# Substitutions in a nanobody against a phage tail protein

The target is a phage tail protein from Lactobacillaceae: MTVKKATDKFEFGGLQLDLKLTGSSVLNIEKRLGKSMMSLFMSADGGMKLPPLNEMLIVLQGANQTHGITDDKIIKAFDKYYEAGNVPMDLFSVLTDLFQESGFFGKTDSASKTTTESEPTLDSEPANTDSKL

The starting nanobody, numbered sequentially along its chain: QVQLVESGGALVQPGGSLRLSCAASGFLVIFSMMRWYRQAPGKEREWVAGIDLLDGGTSYEDSVKGRFTISRDDARNTVYLQMNSLKPEDTAVYYCAKVRTLGDDGDMGYWGQGTQVTVSS

Co-folded model of the target and the binder:
């Protein structure tokens, strides 16, 4: 039995990040990427691929809720993360867990693909809706 | 809601083979670090094999290298453990696990109920 924590905390190269994907986070990240977040993970043949490191760091920075974490701090933190024995695949695993827990892959009724709308509900998204302007 | 359901455990003779299955729901195994563990009576649960997301590779505990093979079927969202050349010391309950990499510690994971493997003459 697993209890979900109140925040998705992630220690990254000495930084204490609080990760959350909101609708606005996804929009901003996709603007920076110039492509959809789903396309990060898919090769042309329908398989999965490891995204370029810069794209993974853009996603990480965009999902972080902690104040004062700039792109430069994220890049420097990756150097420390790597020195600690971590590789880009480890960061990718963190990002895919974030996507799954945020409902980005949808609520799933089947094992092979995620799609939302499997059950009518008043709150179908994770509690990650920020008050927006 | 992550769920893991193991199956395929049985009684087999030494030298025999089994294939264990771990059907996953609530997440995609292709995007996950998946592990097999086992626990013999009176012993601590021990890591047996792992498969990382993408083509990040497989890894094995020394005593099972060359005998056990972890694999996955992405279309069925299922992880397998092919166990060959079974020995009495392989007798255990085998558990499938998904490693959870978010949060402030990495030992929080998701576990199935386990499937019993018994190797005896």
């Amino acid at each position: 039995m697993t209890v979900k924590k109140a925040t998705d905390k992630f220690e990254f190269g000495g930084l204490q990040l609080d990760l959350k994907l909101t609708g606005s986070s996804v929009l901003n990240i996709e603007k920076r990427l110039g492509k959809s977040m789903m396309s990060l993970f898919m090769s042309a043949d329908g398989g999965m691929k490891l995204p370029p490191l810069n794209e993974m760091l853009i996603v990480l920075q965009g999902a972080n809720q902690t104040h004062g974490i700039t792109d430069d701090k994220i890049i420097k933190a990756f150097d420390k993360y790597y020195e600690a024995g971590n590789v880009p695949m480890d960061l990718f695993s963190v990002l895919t867990d974030l996507f799954q827990e945020s409902g980005f892959f949808g609520k799933t009724d089947s094992a092979s693909k995620t799609t939302t709308e499997s059950e009518p509900t008043l709150d179908s998204e994770p509690a990650n809706t920020d008050s927006k302007l | 809601q992550v769920q893991l359901v193991e199956s395929g455990g049985a009684l087999v003779q030494p030298g025999g083979s089994l294939r264990l299955s771990c059907a996953a729901s609530g997440f995609l195994v292709i995007f996950s670090m998946m592990r097999w563990y086992r626990q013999a009576p009176g012993k601590e649960r021990e890591w047996v094999a792992g498969i990382d997301l993408l083509d990040g590779g497989t890894s094995y505990e020394d005593s099972v290298k060359g005998r056990f093979t972890i694999s996955r079927d992405d279309a069925r969202n299922t992880v397998y453990l092919q166990m060959n050349s079974l020995k009495p010391e392989d007798t255990a309950v085998y558990y499938c696990a998904k490693v959870r990499t978010l949060g402030d510690d990495g030992d929080m994971g998701y576990w199935g109920q386990g499937t019993q493997v018994t190797v005896s003459s």

All structures and changes in binding described here are computed predictions, not laboratory measurements.

Step 1. The starting nanobody is the first template, and its CDR3 receives two substitutions, T to W at position 101 and G to A at position 103. Neither original residue has assignable contacts, because the template cannot be placed reliably on the target. The variant ranks lower and is dropped. Its placement is also uncertain, so the structures offer no explanation.

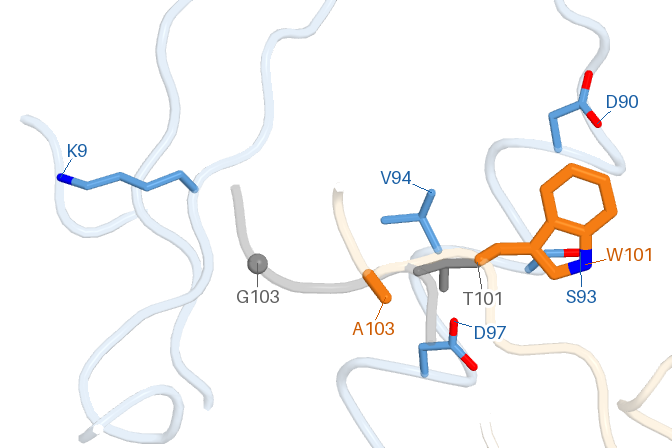
T to W at position 101 and G to A at position 103, with old side chains in gray, new ones in orange and target residues, including S93, V94 and D97, in blue. Throughout, dashed lines are the polar contacts of just the one model drawn; the discussion ignores those that don't recur across predictions.

Step 2. The substitution is F to L at position 31 in CDR1, where the phenylalanine's contacts are likewise unknown. This variant is superior by the score and becomes the template. The nanobody now has a defined pose, with L31 against target M48, F92, T96 and F105 and its backbone hydrogen-bonded to target T96. Leucine probably fits this largely hydrophobic patch more easily than a rigid, larger ring.

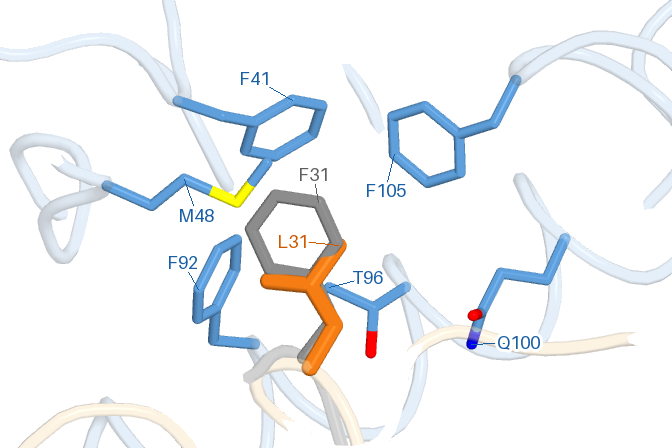
F to L at position 31, with target M48, F92, T96 and F105.

Step 3. CDR1 takes F to W at position 27 and M to L at position 33. In the template, F27 grazes target Q100 and M33 rests on target S93. The pair ranks far lower and is discarded. No reliable pose remains, and the loss cannot be assigned to either substitution alone.

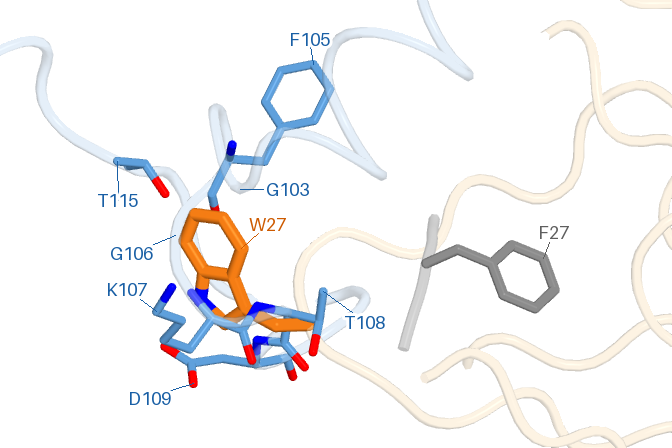
F to W at position 27, overlaid on the template's pose, with target F105, K107 and T108.

Step 4. Next comes F to Q at position 27 alone, replacing the ring that brushes target Q100 with a polar amide. The result is far inferior by the score, and the model cannot settle on a placement. So light a contact hardly explains this; the phenylalanine may instead support the shape of CDR1.

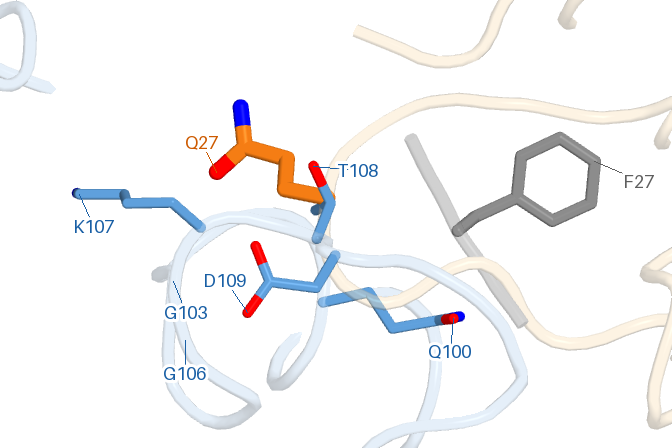
F to Q at position 27, overlaid on the template's pose, with target Q100, K107 and T108.

Step 5. G to I at position 26 is paired with I to M at position 30, both in CDR1. G26 just reaches target T108, while I30 lies against target M48. The variant falls far below the template and loses its defined pose. A branched residue might strain the backbone at 26, or methionine might fit poorly at 30, but the two effects are not separated.

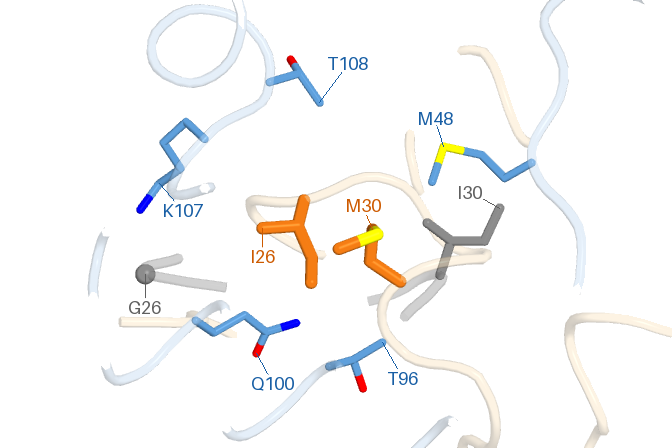
G to I at position 26 and I to M at position 30, with target M48, Q100 and T108.

Step 6. L to Y at position 28 changes a CDR1 residue in marginal contact with target M48 and Q100. The ranking is essentially unchanged, and the template keeps leucine. Y28 leans on target F105 in a shifted pose, showing that a new contact need not bring a net gain.

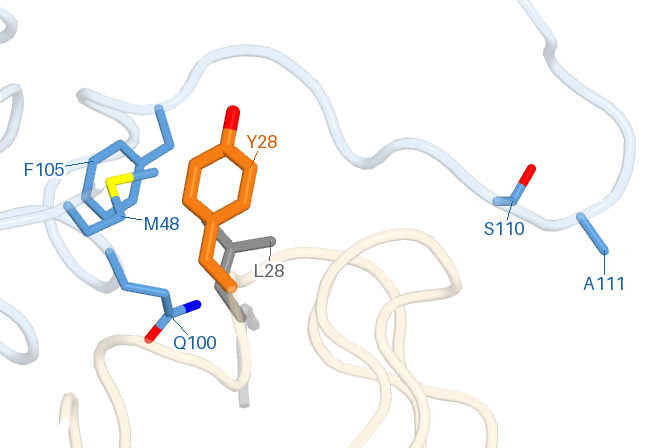
L to Y at position 28, with target M48, Q100 and F105.

Step 7. In CDR3, Y to P at position 110 replaces a tyrosine that only skims target E101. The variant is inferior by the score and is set aside. It has no dependable placement. Proline both removes the aromatic ring and restricts the backbone, and either change could disturb the end of the loop.

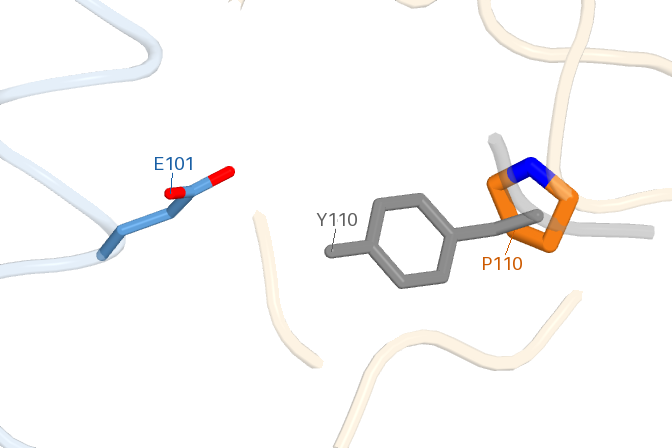
Y to P at position 110, with target E101.

Step 8. This step combines L to I at position 53 in CDR2 with R to F at position 100 in CDR3. L53 sits against target M89, F92 and S93, and R100 forms salt bridges with target D8 and E101. The combination ranks far lower, with no trustworthy pose. Losing a positive charge beside two acids is a plausible cause, although altered branching at 53 may contribute.

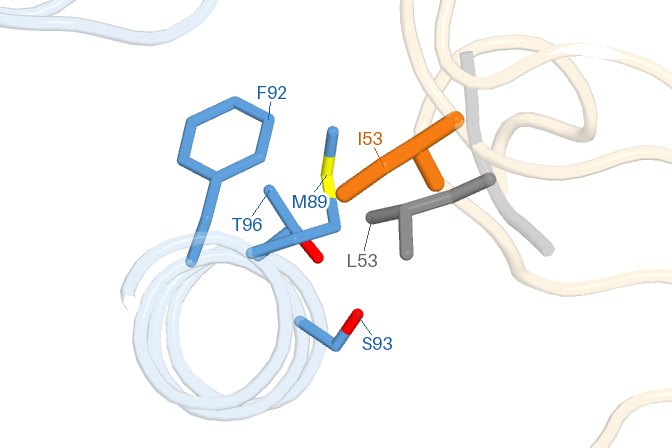
L to I at position 53, with target M89, F92, S93 and T96.

Step 9. The substitution is T to R at position 101. The threonine touches target V94, hydrogen-bonds to the backbone of target S93 and V94, and bonds to target D97 through both side chain and backbone. Arginine ranks higher and enters the template. In a shifted pose, it keeps the backbone bond to target D97, lies along target D90, S93 and V94, and forms a salt bridge with that D90. Its reach and charge probably suit this acidic helix well enough to offset the lost hydrogen bonds.

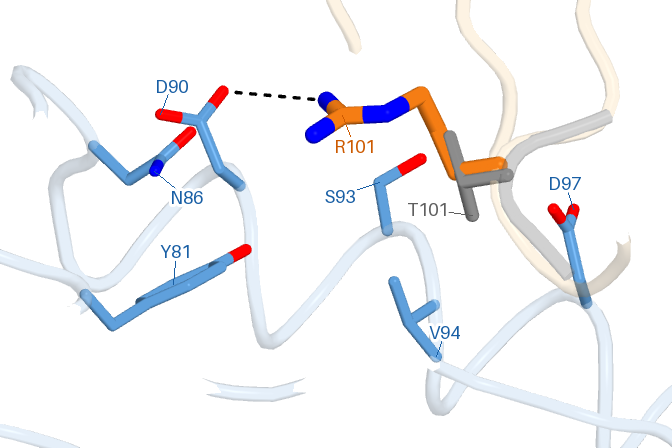
T to R at position 101, with target D90, S93, V94 and D97.

Step 10. L to F at position 31 accompanies R to N at position 100. L31 is nestled among target M48, F92, T96 and F105, and R100 pairs with target E101. By the score, the variant is far inferior, and its pose is unresolved. Step 2 suggests that phenylalanine accounts for some of the loss, and removing the salt bridge may add to it.

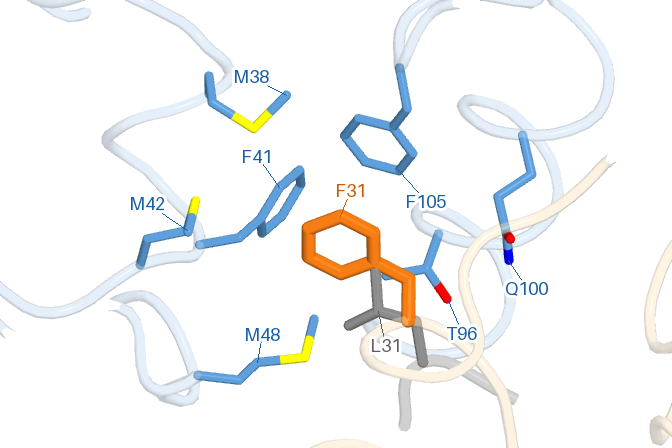
L to F at position 31, with target F41, M48, T96 and F105.

Step 11. In CDR2, L to W at position 54 enlarges a side chain that contacts target M48, K49, L50, M89 and F92. Tryptophan ranks far lower, so leucine stays. The pose moves, and of those partners W54 retains only target K49. The indole is probably too bulky for the hydrophobic site that leucine occupies.

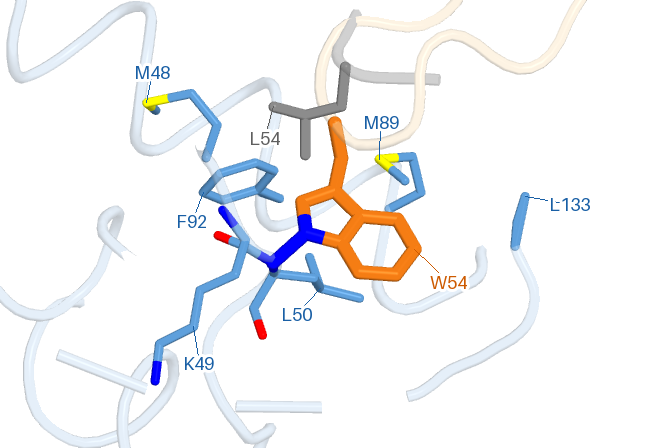
L to W at position 54, with target M48, K49, L50, M89 and F92.

Step 12. R to P at position 101 replaces the arginine that pairs with target D90, lies along target S93 and V94, and bonds through its backbone to target D97. The variant is inferior by the score. P101 touches target V94 and D97 in a shifted pose, without the salt bridge or backbone bond. The binder's L102 gains contact with target F10 but loses its packing and backbone bond with target D97. Proline has no amide hydrogen to donate, which likely unsettles this stretch.

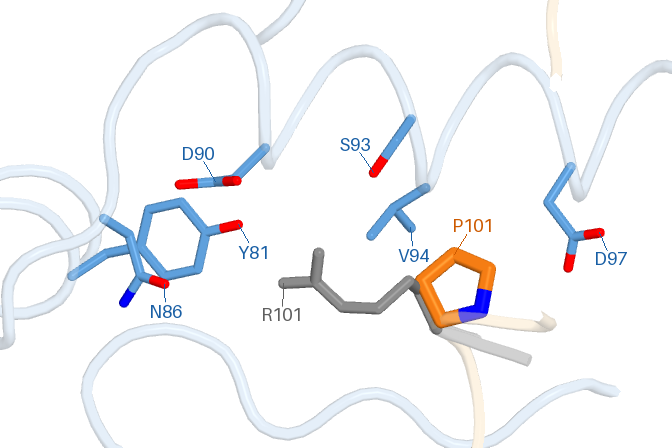
R to P at position 101, with target D90, S93, V94 and D97.

Step 13. L to K at position 54 comes with V to A at position 99 in CDR3. L54 occupies the site around target M48, L50, M89 and F92, whereas V99 scarcely meets target D97. This pair ranks far below the template and cannot be placed reliably. A charge among hydrophobic residues is the likelier problem, though the alanine is not tested separately.

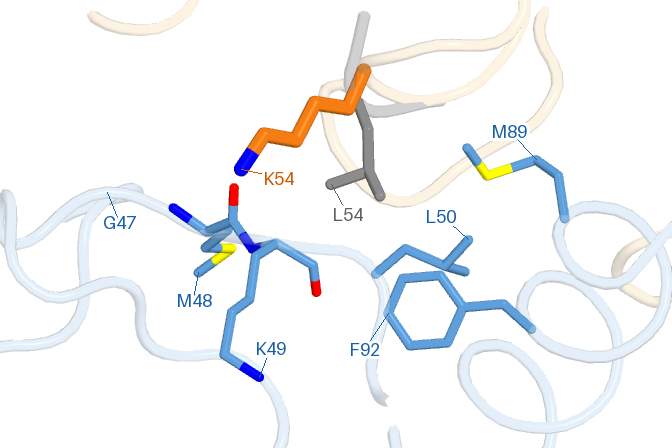
L to K at position 54, overlaid on the template's pose, with target M48, L50, M89 and F92.

Step 14. I to Y at position 30 puts an aromatic ring where isoleucine meets target M48. The variant ranks lower and is not kept. Y30 still contacts target M48, although the pose shifts, so the contacts alone do not explain the decline.

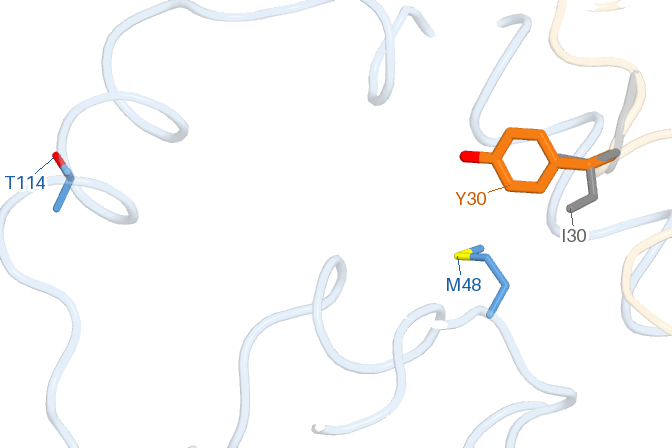
I to Y at position 30, with target M48 and T114.

Step 15. M to P at position 33 in CDR1 is combined with G to A at position 109 in CDR3. M33 rests on target S93, and G109 has no consistent partner. The variant is superior by the score, and both substitutions pass into the template. As the pose adjusts, P33 keeps the contact with target S93, A109 forms a backbone-to-backbone hydrogen bond with target D123, and R101 stops packing against target D90. Both substitutions restrict backbone motion and may steady the loops, but neither can be credited alone.

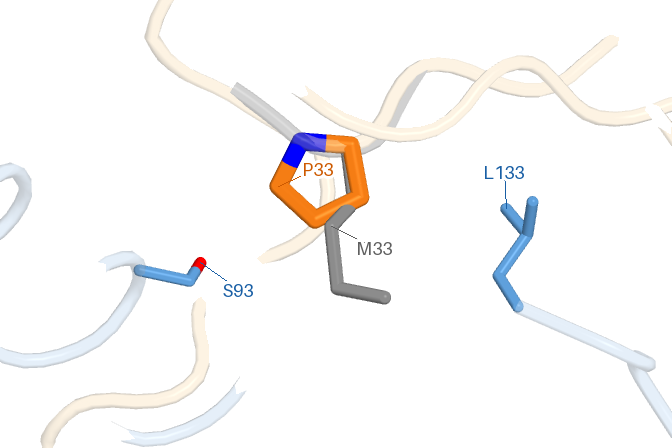
M to P at position 33, with the earlier binder overlaid on the variant's pose beside target S93 and L133.

Step 16. In CDR3, M to I at position 108 alters a residue that lies across target L122, D123 and S124. Isoleucine ranks lower, and methionine is retained. In the shifted pose, I108 has no steady contact, and the binder's Y110 loses a hydrogen bond to target E101. A long, unbranched side chain seems to follow this target strand better than a shorter, branched one.

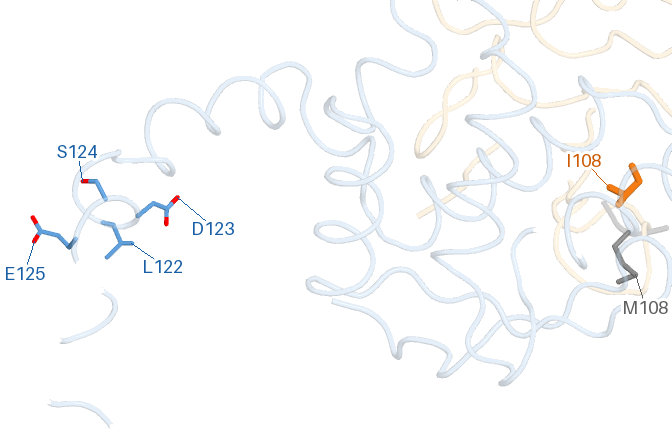
M to I at position 108, with target L122, D123, S124 and E125.

Step 17. R to P at position 101 is tried on the current template, where arginine contacts target S93 and V94 and makes a backbone bond to target D97. The result is inferior by the score. P101 touches all three but lacks the hydrogen bond. The pose shifts, and bonds from the binder's G103 to target K9 and from its Y110 to target E101 also disappear. With no salt bridge to target D90 at stake this time, the backbone is the more likely explanation.

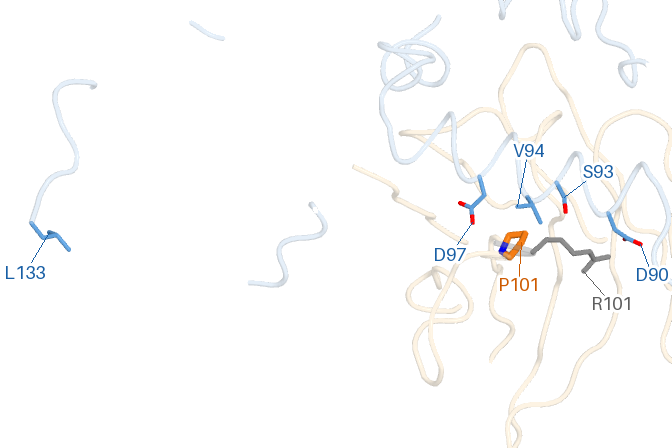
R to P at position 101, with target S93, V94, D97 and L133.

Step 18. G to Y at position 26 adds a large side chain where glycine lightly touches target Q100 and T108. The variant ranks about level with the template, which stays as it is. Y26 makes a backbone hydrogen bond to target T108 without evident benefit. Bulk alone at this position is therefore unlikely to explain step 5.

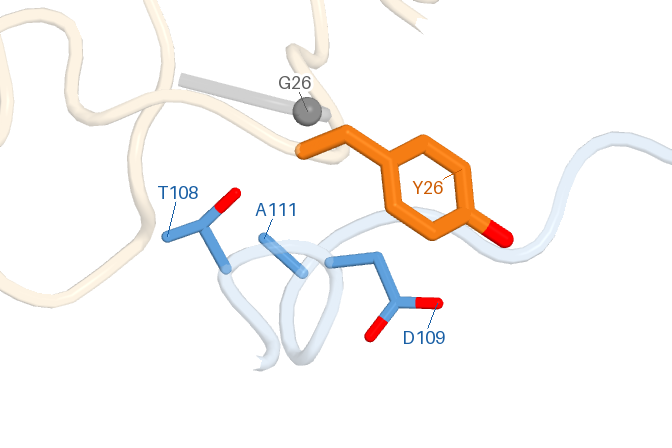
G to Y at position 26, with target T108, D109 and A111.

The best design overall is the template from step 15, which ranks far higher than the start and has a confidently predicted interface. It carries F to L at position 31, M to P at position 33, T to R at position 101 and G to A at position 109.

Its sequence is: QVQLVESGGALVQPGGSLRLSCAASGFLVILSPMRWYRQAPGKEREWVAGIDLLDGGTSYEDSVKGRFTISRDDARNTVYLQMNSLKPEDTAVYYCAKVRRLGDDGDMAYWGQGTQVTVSS

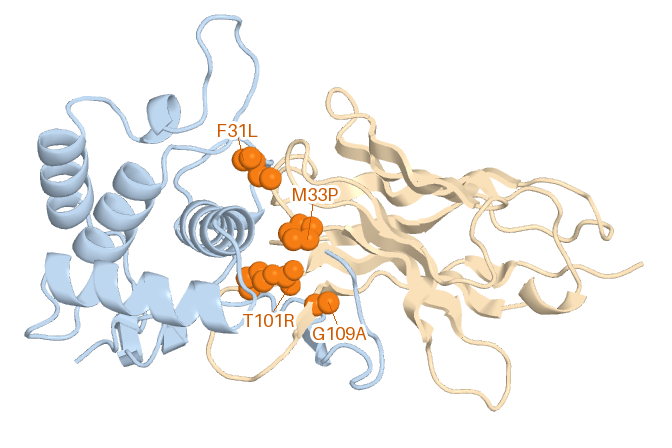
The whole final complex, with the target in pale blue, the binder in pale orange and side chains that differ from the start as orange spheres.

Against this target, the predictions favor medium-sized aliphatic side chains on the hydrophobic surface around target M48, M89, F92 and F105. The binder's I30, L31, L53 and L54 supply them, and aromatic replacements at 30, 31 and 54 each rank lower. Phenylalanine is preferred at binder position 27, while positions 26 and 28 tolerate tyrosine.

Along the target's acidic helix, the predictions favor basic side chains and an available backbone. The binder's K98 and R100 pair with target D97 and E101 respectively, while its R101 and L102 make backbone bonds to target D97. Binder residues M108 through W111 follow target P120 through P126, combining packing with backbone hydrogen bonds, and the binder's R35 pairs with target E125. Proline at 33 and alanine at 109 are favored together.

For predicted binding, the changes to avoid are added bulk at the hydrophobic patch, glutamine at 27, proline at 101 or 110, and isoleucine at 108. Adding charge at 54 or removing it at 100 also looks unfavorable, although that evidence comes only from paired substitutions.